Target, a DUF4375 domain-containing protein from bacteria: MITESTIERVLARLESGRDDFAVEIQDFAEAQPFLMSYLTNEETEAFTEEEREFLLFGALVIYQSVTDQLVEPGVADVAQISAAEEANYVILQGTKGNFRDRLTPFFEQSPQEDLLAFVEDMLVADEEDAITKEGREPLFVTLKTVVDVLT
Starting binder, a nanobody: EVQLVESGGGLVRAGGSLRLSCAASLRIQNLPGVTMGWFRQDPGKEREFVAAILLFLSTTSYPDSVKGRFTISKDNARNAVYLQMNNLKPEDTAVYYCAVSYKSSRDPADYKYWGQGTQVTVSS

Structure prediction before any mutation:
Amino acid sequence: MITESTIERVLARLESGRDDFAVEIQDFAEAQPFLMSYLTNEETEAFTEEEREFLLFGALVIYQSVTDQLVEPGVADVAQISAAEEANYVILQGTKGNFRDRLTPFFEQSPQEDLLAFVEDMLVADEEDAITKEGREPLFVTLKTVVDVLT
Amino acid sequence: EVQLVESGGGLVRAGGSLRLSCAASLRIQNLPGVTMGWFRQDPGKEREFVAAILLFLSTTSYPDSVKGRFTISKDNARNAVYLQMNNLKPEDTAVYYCAVSYKSSRDPADYKYWGQGTQVTVSS
Repeated sequence: MITESTIERVLARLESGRDDFAVEIQDFAEAQPFLMSYLTNEETEAFTEEEREFLLFGALVIYQSVTDQLVEPGVADVAQISAAEEANYVILQGTKGNFRDRLTPFFEQSPQEDLLAFVEDMLVADEEDAITKEGREPLFVTLKTVVDVLT
Repeated sequence: EVQLVESGGGLVRAGGSLRLSCAASLRIQNLPGVTMGWFRQDPGKEREFVAAILLFLSTTSYPDSVKGRFTISKDNARNAVYLQMNNLKPEDTAVYYCAVSYKSSRDPADYKYWGQGTQVTVSS
């Protein structure tokens, strides 16, 4: 289980001294090429430009938290990614209410509570309204899929 | 607090080129949504969107009036953003402002920090 302290350490490292994330993004893409393809495919074109940026940033934090606290995960293949995404949409389809209400089953069914809290906070605490209300649920499912295949 | 200082403006003949620079006093982290933009303003009019760059992935945006002639870019080492303006026309005459927003936008109301502006004058 990835801890809050690990996530905070990764966030502090990413935010404290870098002018760009080119090295970190390249390292992630080399380690997880099918996940990178999943995050940048034609289906993500429905997201706004900044939603795609939050998606890549969230995935980078998840990946680095796993490698910081655990061992390097194996390469997630297309079948694993597709199966995880399908399972997450089945959960979402069974939910009702506002965005936070719809996340409850994800938290109940996953051991990765702190990673899911990070994703939720990123999508909800957007004071600048950079993330659309329509994008919140698909962005959550996409990042939950990243959590599933890397942990 | 971010302070922005534009430079590189001046007088140029139509068809010429200028490169504007925007230096930030504090490092602007290339986090998602963080946007630097260029706007211009004619006397008596509202500020007009000219160019933007989303800093995380360097995604750029331009209105049709300048597309193909103007290019926005960033220099992380110098903590600066540039506007390369080619094939300048008299209608490009304006005060050019650099600005920062924490979300992608072409609307000047969404930009939080502004420079003092630099004059660009294009003579016929």

Q: Where does the binder sit?
A: It covers a mostly helical patch of the target, where greasy side chains (F21, I25, F54, L56, F57) lie among acidic ones (E15, E49, E50, E53), with E128 at one edge. In the starting model, CDR1 and CDR2 cover the helices, while CDR3 reaches E50 and E128, with K112 forming a salt bridge to E128. Residues are numbered sequentially along each chain, not by an antibody scheme. Every structure here is a computed model, and each shift in binding is a computer prediction that no experiment has checked.

Q: Trial 1 makes the substitutions Q29→R/G33→H in CDR1 of the starting design. The Q29 side chain hydrogen-bonds to the backbone of target E15, and G33 uses its own backbone to hydrogen-bond to target E53. What follows?
A: Predicted binding is much weaker, so the starting design remains the current lead. Neither new residue can be placed reliably. Histidine adds bulk where glycine has no side chain, which may be the trouble, but the pair is not separated.

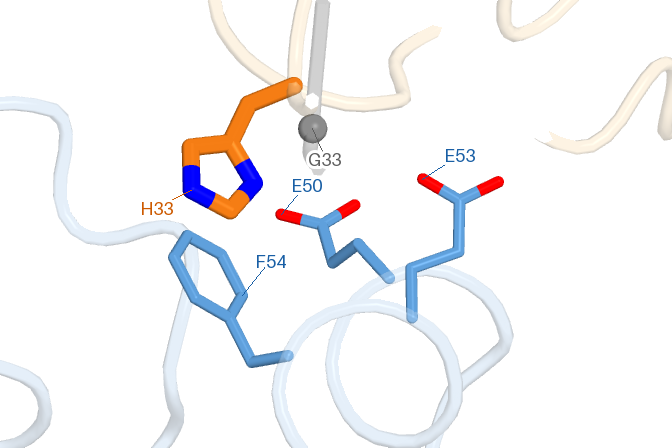
Close-up of G33→H laid onto the earlier design's pose, with the old side chain gray, the new one orange, and target E50, E53 and F54 blue. In every panel, a dashed line is a polar contact in that particular model; only those that persist from model to model count as bonds in the text.

Q: Trial 2 joins L31→R in CDR1 with Y102→F in CDR3. L31 rests on target F57, and Y102 lies against target E128. How does the pair compare with the starting design?
A: It is expected to enhance affinity, and it becomes the current lead. R31 has no lasting contact with the target, while F102 keeps its place against E128. Nearby, the N30 side chain gains hydrogen bonds to the backbones of E15 and G17, as Q29 loses its own to E15. The direct contacts don't explain the gain, and neither substitution can claim it alone.

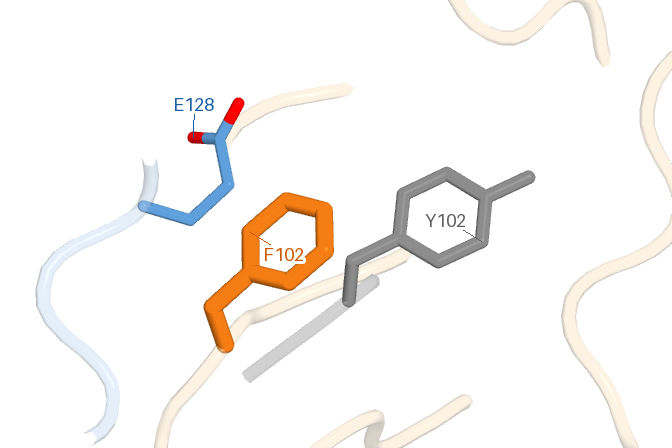
Close-up of Y102→F with target E128.

Q: Trial 3 applies L57→D in CDR2 and S104→L in CDR3. L57 covers target E53 and L56 and hydrogen-bonds to E53 through its backbone; S104 makes a backbone hydrogen bond to target E50. Does the interface tolerate both?
A: Much weaker binding is predicted, and the current lead stays. The model gives no dependable position for D57 or L104. Aspartate would bring negative charge close to E53, a likely source of repulsion, though S104→L may share the blame.

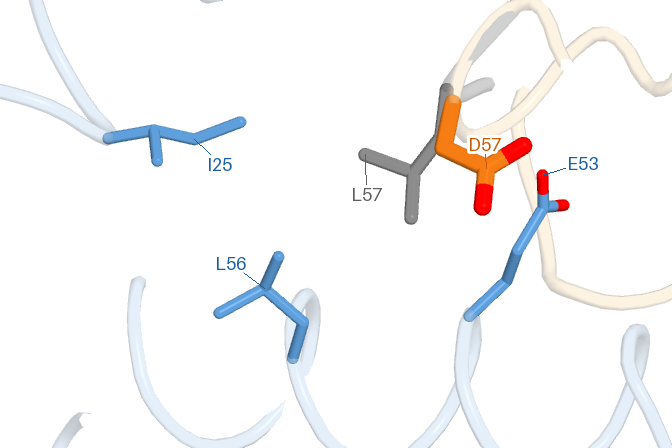
Close-up of L57→D laid onto the earlier design's pose, with target I25, E53 and L56.

Q: In trial 4, S104→G is tested alone. S104, in CDR3, holds target E50 through a backbone hydrogen bond. What does removing its side chain do?
A: The substitution is expected to reduce affinity, by a plain but not drastic margin, and the current lead is kept. G104 still makes the backbone hydrogen bond to E50, so the listed contacts don't explain the loss.

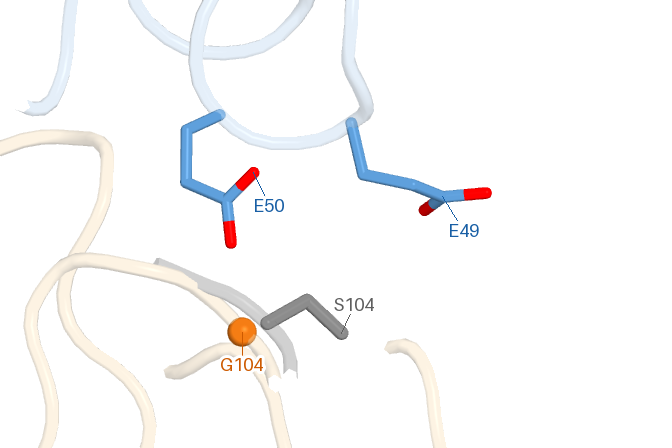
Close-up of S104→G with target E49 and E50.

Q: Trial 5 changes two CDR1 neighbors, P32→H/G33→E. P32 nestles against target E53, F54 and F57, and G33 supplies the backbone hydrogen bond to E53. Can this stretch carry larger, polar side chains?
A: Predicted binding falls sharply, leaving the current lead in place. Neither residue settles into a trustworthy position. E33 would put a negative charge near E53, which probably hurts, but the contribution of P32→H is unknown.

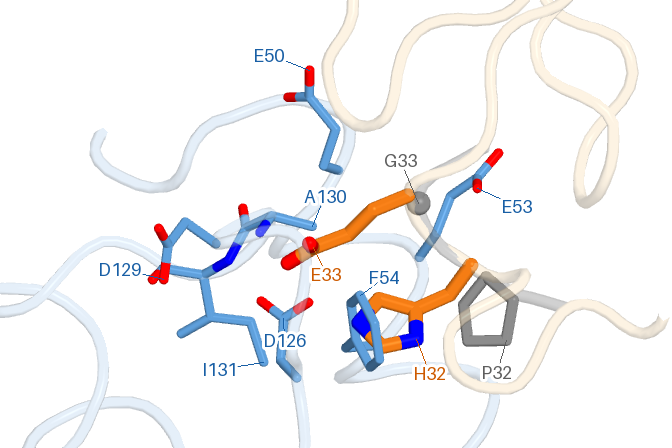
Close-up of P32→H/G33→E laid onto the earlier design's pose, with target E50, E53, F54, D126, D129, A130 and I131.

Q: Trial 6 pairs R27→N with G33→L, both in CDR1. R27 only grazes target E15 and G17, while G33 keeps its backbone bond to E53. Does a greasy side chain at 33 fare differently?
A: No: the pair is expected to reduce affinity greatly, and the current lead stands. The new residues have no reliable placement. Leucine avoids the charge of glutamate but still adds bulk at 33, a possible cause that the accompanying R27→N leaves unproven.

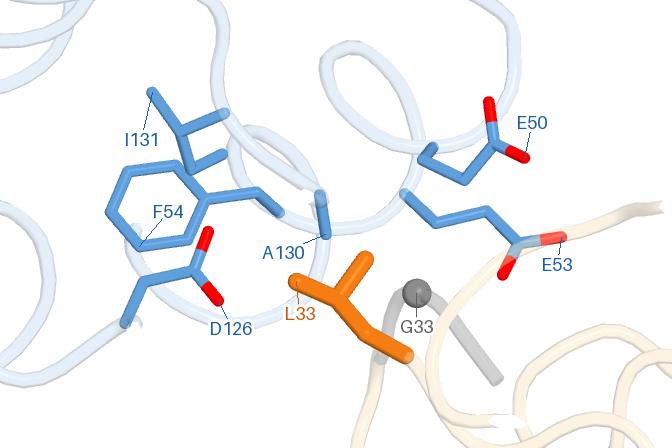
Close-up of G33→L with target E50, E53, F54, D126, A130 and I131.

Q: Trial 7 tests L57→K by itself. L57, in CDR2, still lies over target E53 and L56 and bonds to E53 through its backbone. Could a positive charge suit this acidic neighbor?
A: Predicted binding is far weaker, so the current lead is unchanged. K57 cannot be positioned with confidence. Opposite charge near E53 evidently doesn't make up for the lost leucine, which suggests that this spot needs a greasy side chain.

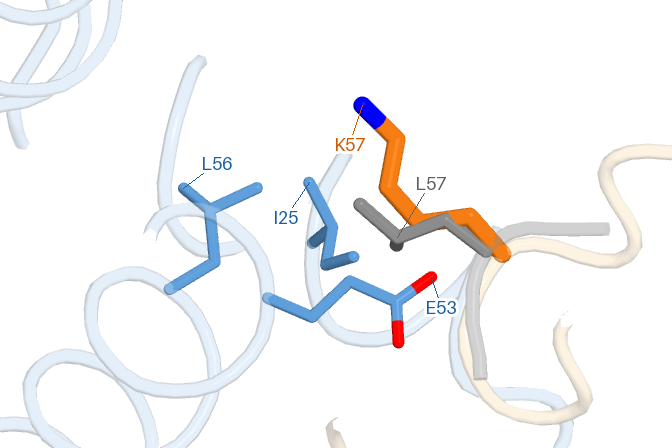
Close-up of L57→K with target I25, E53 and L56.

Q: Trial 8 combines L54→R in CDR2 with R106→Y in CDR3. L54 sits against target E49 and E53; R106 has no stable contact with the target. What does the exchange bring?
A: Predicted binding is stronger, and this design becomes the current lead. R54 forms salt bridges with E49 and E53, a natural match of opposite charges and the likeliest reason for the gain. Y106 touches nothing consistently, but its share is untested. N30 also shifts, its side chain now bonding to the backbone of D19 instead of E15 and G17.

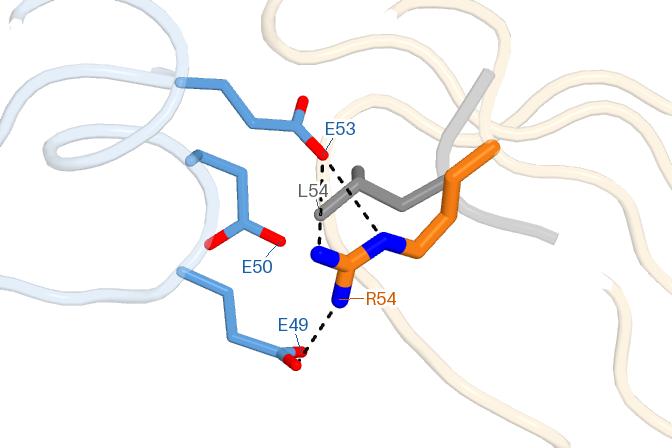
Close-up of L54→R with target E49, E50 and E53.

Q: Trial 9 returns to CDR1 with P32→L/G33→R. P32 still covers target E53, F54 and F57, and G33 still bonds to E53 through its backbone. Does a positive charge at 33 help?
A: The pair is expected to reduce affinity severely, and the current lead holds. Neither side chain finds a dependable position. R33 could in principle attract E53, so charge alone doesn't rescue this site; its size may be the obstacle, though P32→L clouds the reading.

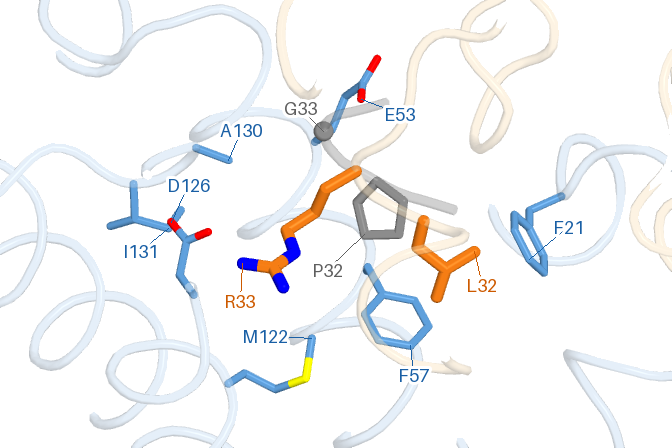
Close-up of P32→L/G33→R with target F21, E53, F57, M122, D126, A130 and I131.

Q: Trial 10 makes one substitution in CDR2, F56→L. F56 presses on target F21, E53, L56 and F57. What happens when its ring gives way to a smaller greasy side chain?
A: Predicted binding is stronger, and the substitution is carried into the new current lead. The binder's L56 keeps F21 and E53 but gives up the target's L56 and F57. Q29 moves from E15 to S16 and G17, and the N30 side chain gains a hydrogen bond to the backbone of L14. Leucine may simply fit better here, since the contacts at 56 shrink rather than grow.

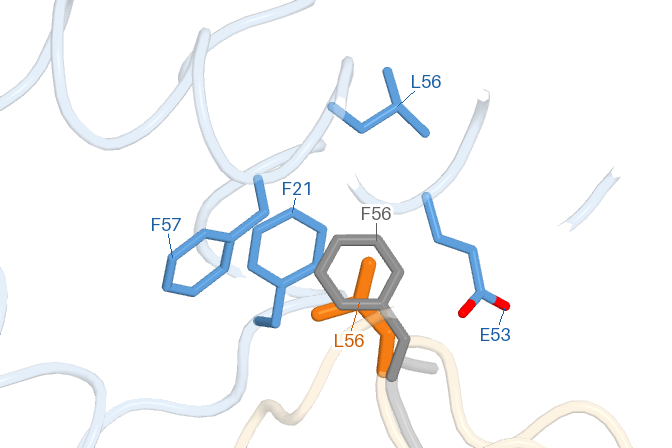
Close-up of F56→L with target F21, E53, L56 and F57.

Q: Trial 11 changes that same CDR2 position again, L56→R. The leucine rests on target F21 and E53. Would arginine pair with the glutamate?
A: Much weaker binding is predicted, and the current lead remains. R56 has no reliable pose. Burying a charged side chain beside F21 is probably costly, whatever E53 might offer.

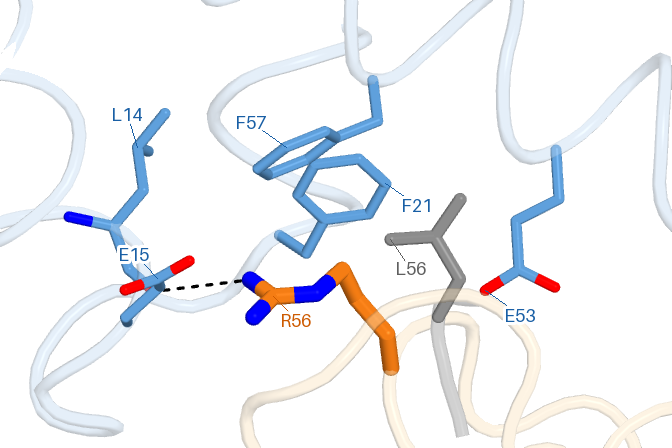
Close-up of L56→R with target L14, E15, F21, E53 and F57.

Q: Trial 12 repeats L56→R and adds G33→N in CDR1. L56 covers target F21 and E53, and G33 makes its backbone bond to E53. Does the second substitution change the picture?
A: It offers no rescue: predicted binding is again far below that of the current lead, which stays. Both residues lack a trustworthy placement. As L56→R fails alone, this trial says little about asparagine at 33.

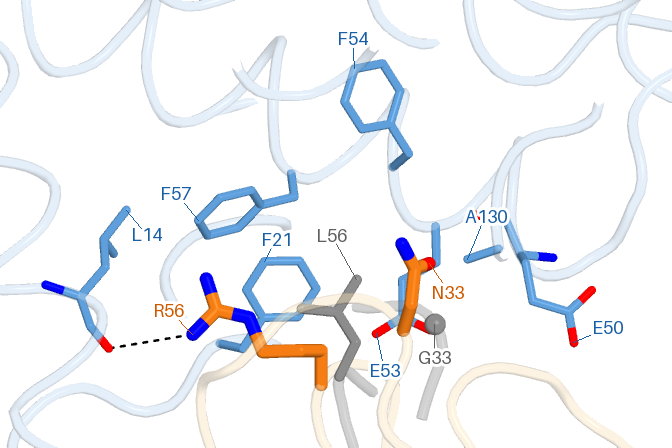
Close-up of G33→N/L56→R with target L14, F21, E50, E53, F54, F57 and A130.

Q: Trial 13 isolates P32→G in CDR1. P32 lies against target E53, F54 and F57. How much does its side chain matter?
A: A great deal, by this prediction: affinity is expected to drop sharply, and the current lead is retained. G32 makes only slight contact with E53 and F54. R31 gains a salt bridge to E15 and touches F57, but R27 and Q29 lose their contacts with E15, S16 and G17. Losing proline's greasy surface is the likely cause.

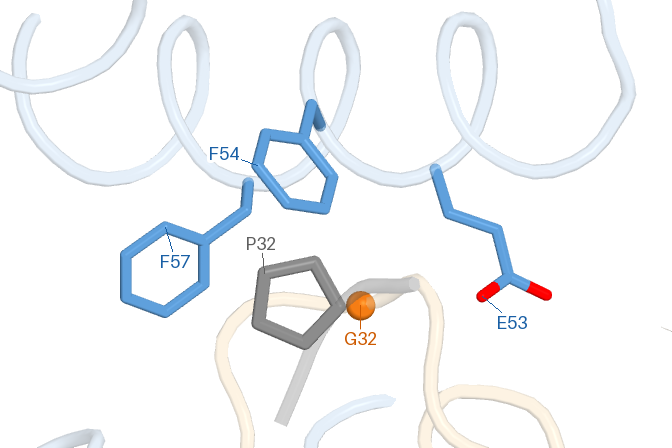
Close-up of P32→G with target E53, F54 and F57.

Q: Trial 14 tries L57→H in CDR2. In the current lead, L57 covers target F21 and A22. Can an aromatic but polar ring replace it?
A: Predicted binding is much weaker, and the current lead stays. H57 still reaches F21 but trades A22 for E53, while the S104 side chain loses its hydrogen bond to E49. Histidine's polarity probably suits this greasy pocket poorly.

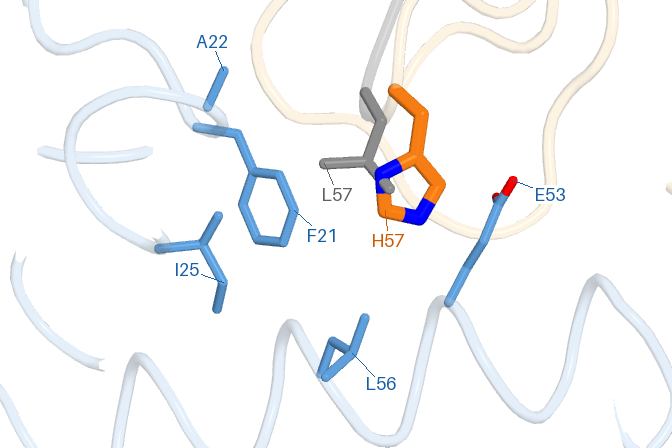
Close-up of L57→H with target F21, A22, I25, E53 and L56.

Q: Trial 15 pairs P32→S in CDR1 with L57→I in CDR2. P32 touches target E53, F54 and F57; L57 touches F21 and A22. Do these milder swaps pass?
A: The pair is expected to reduce affinity heavily, so the current lead is not replaced. Neither residue can be placed with confidence. Serine lacks proline's greasy surface, a plausible cause, but the effect of isoleucine can't be separated.

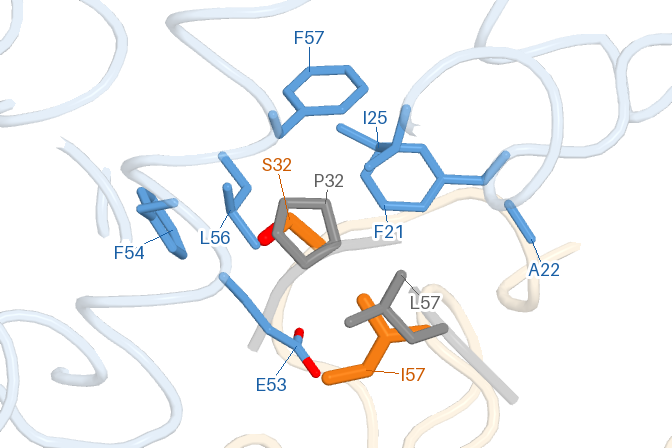
Close-up of P32→S/L57→I with target F21, A22, I25, E53, F54, L56 and F57.

Q: Which design is best overall?
A: The design from trial 10, which carries L31→R, Y102→F, L54→R, R106→Y and F56→L. Its predicted binding is far stronger than that of the starting design, and its modelled interface is confident, though real binding remains unknown.
Final design: EVQLVESGGGLVRAGGSLRLSCAASLRIQNRPGVTMGWFRQDPGKEREFVAAIRLLLSTTSYPDSVKGRFTISKDNARNAVYLQMNNLKPEDTAVYYCAVSFKSSYDPADYKYWGQGTQVTVSS

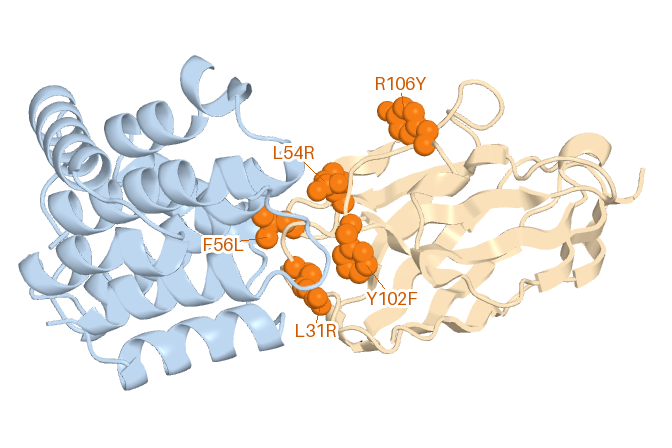
The whole final complex, with the target pale blue, the binder pale orange, and the side chains that differ from the start as orange spheres.

Q: What does this target want from a binder?
A: The predictions favor a greasy core ringed by positive charge. At 57, keep leucine: lysine and histidine each fail alone. At 56, a greasy side chain is needed, with leucine favored over phenylalanine and arginine rejected. At 32, keep proline, since glycine alone is costly. At 33, glycine is the safe choice; every replacement fails, but always alongside another substitution. At 54, arginine suits the acidic cluster E49, E50 and E53, though its gain arrived with R106→Y. At 104, serine is preferred to glycine. K112 keeps its salt bridge to E128, and N30 bonds to the target's backbone, but neither was varied. Above all, avoid putting charged or polar side chains into the greasy contacts at 56 and 57, even with a glutamate nearby.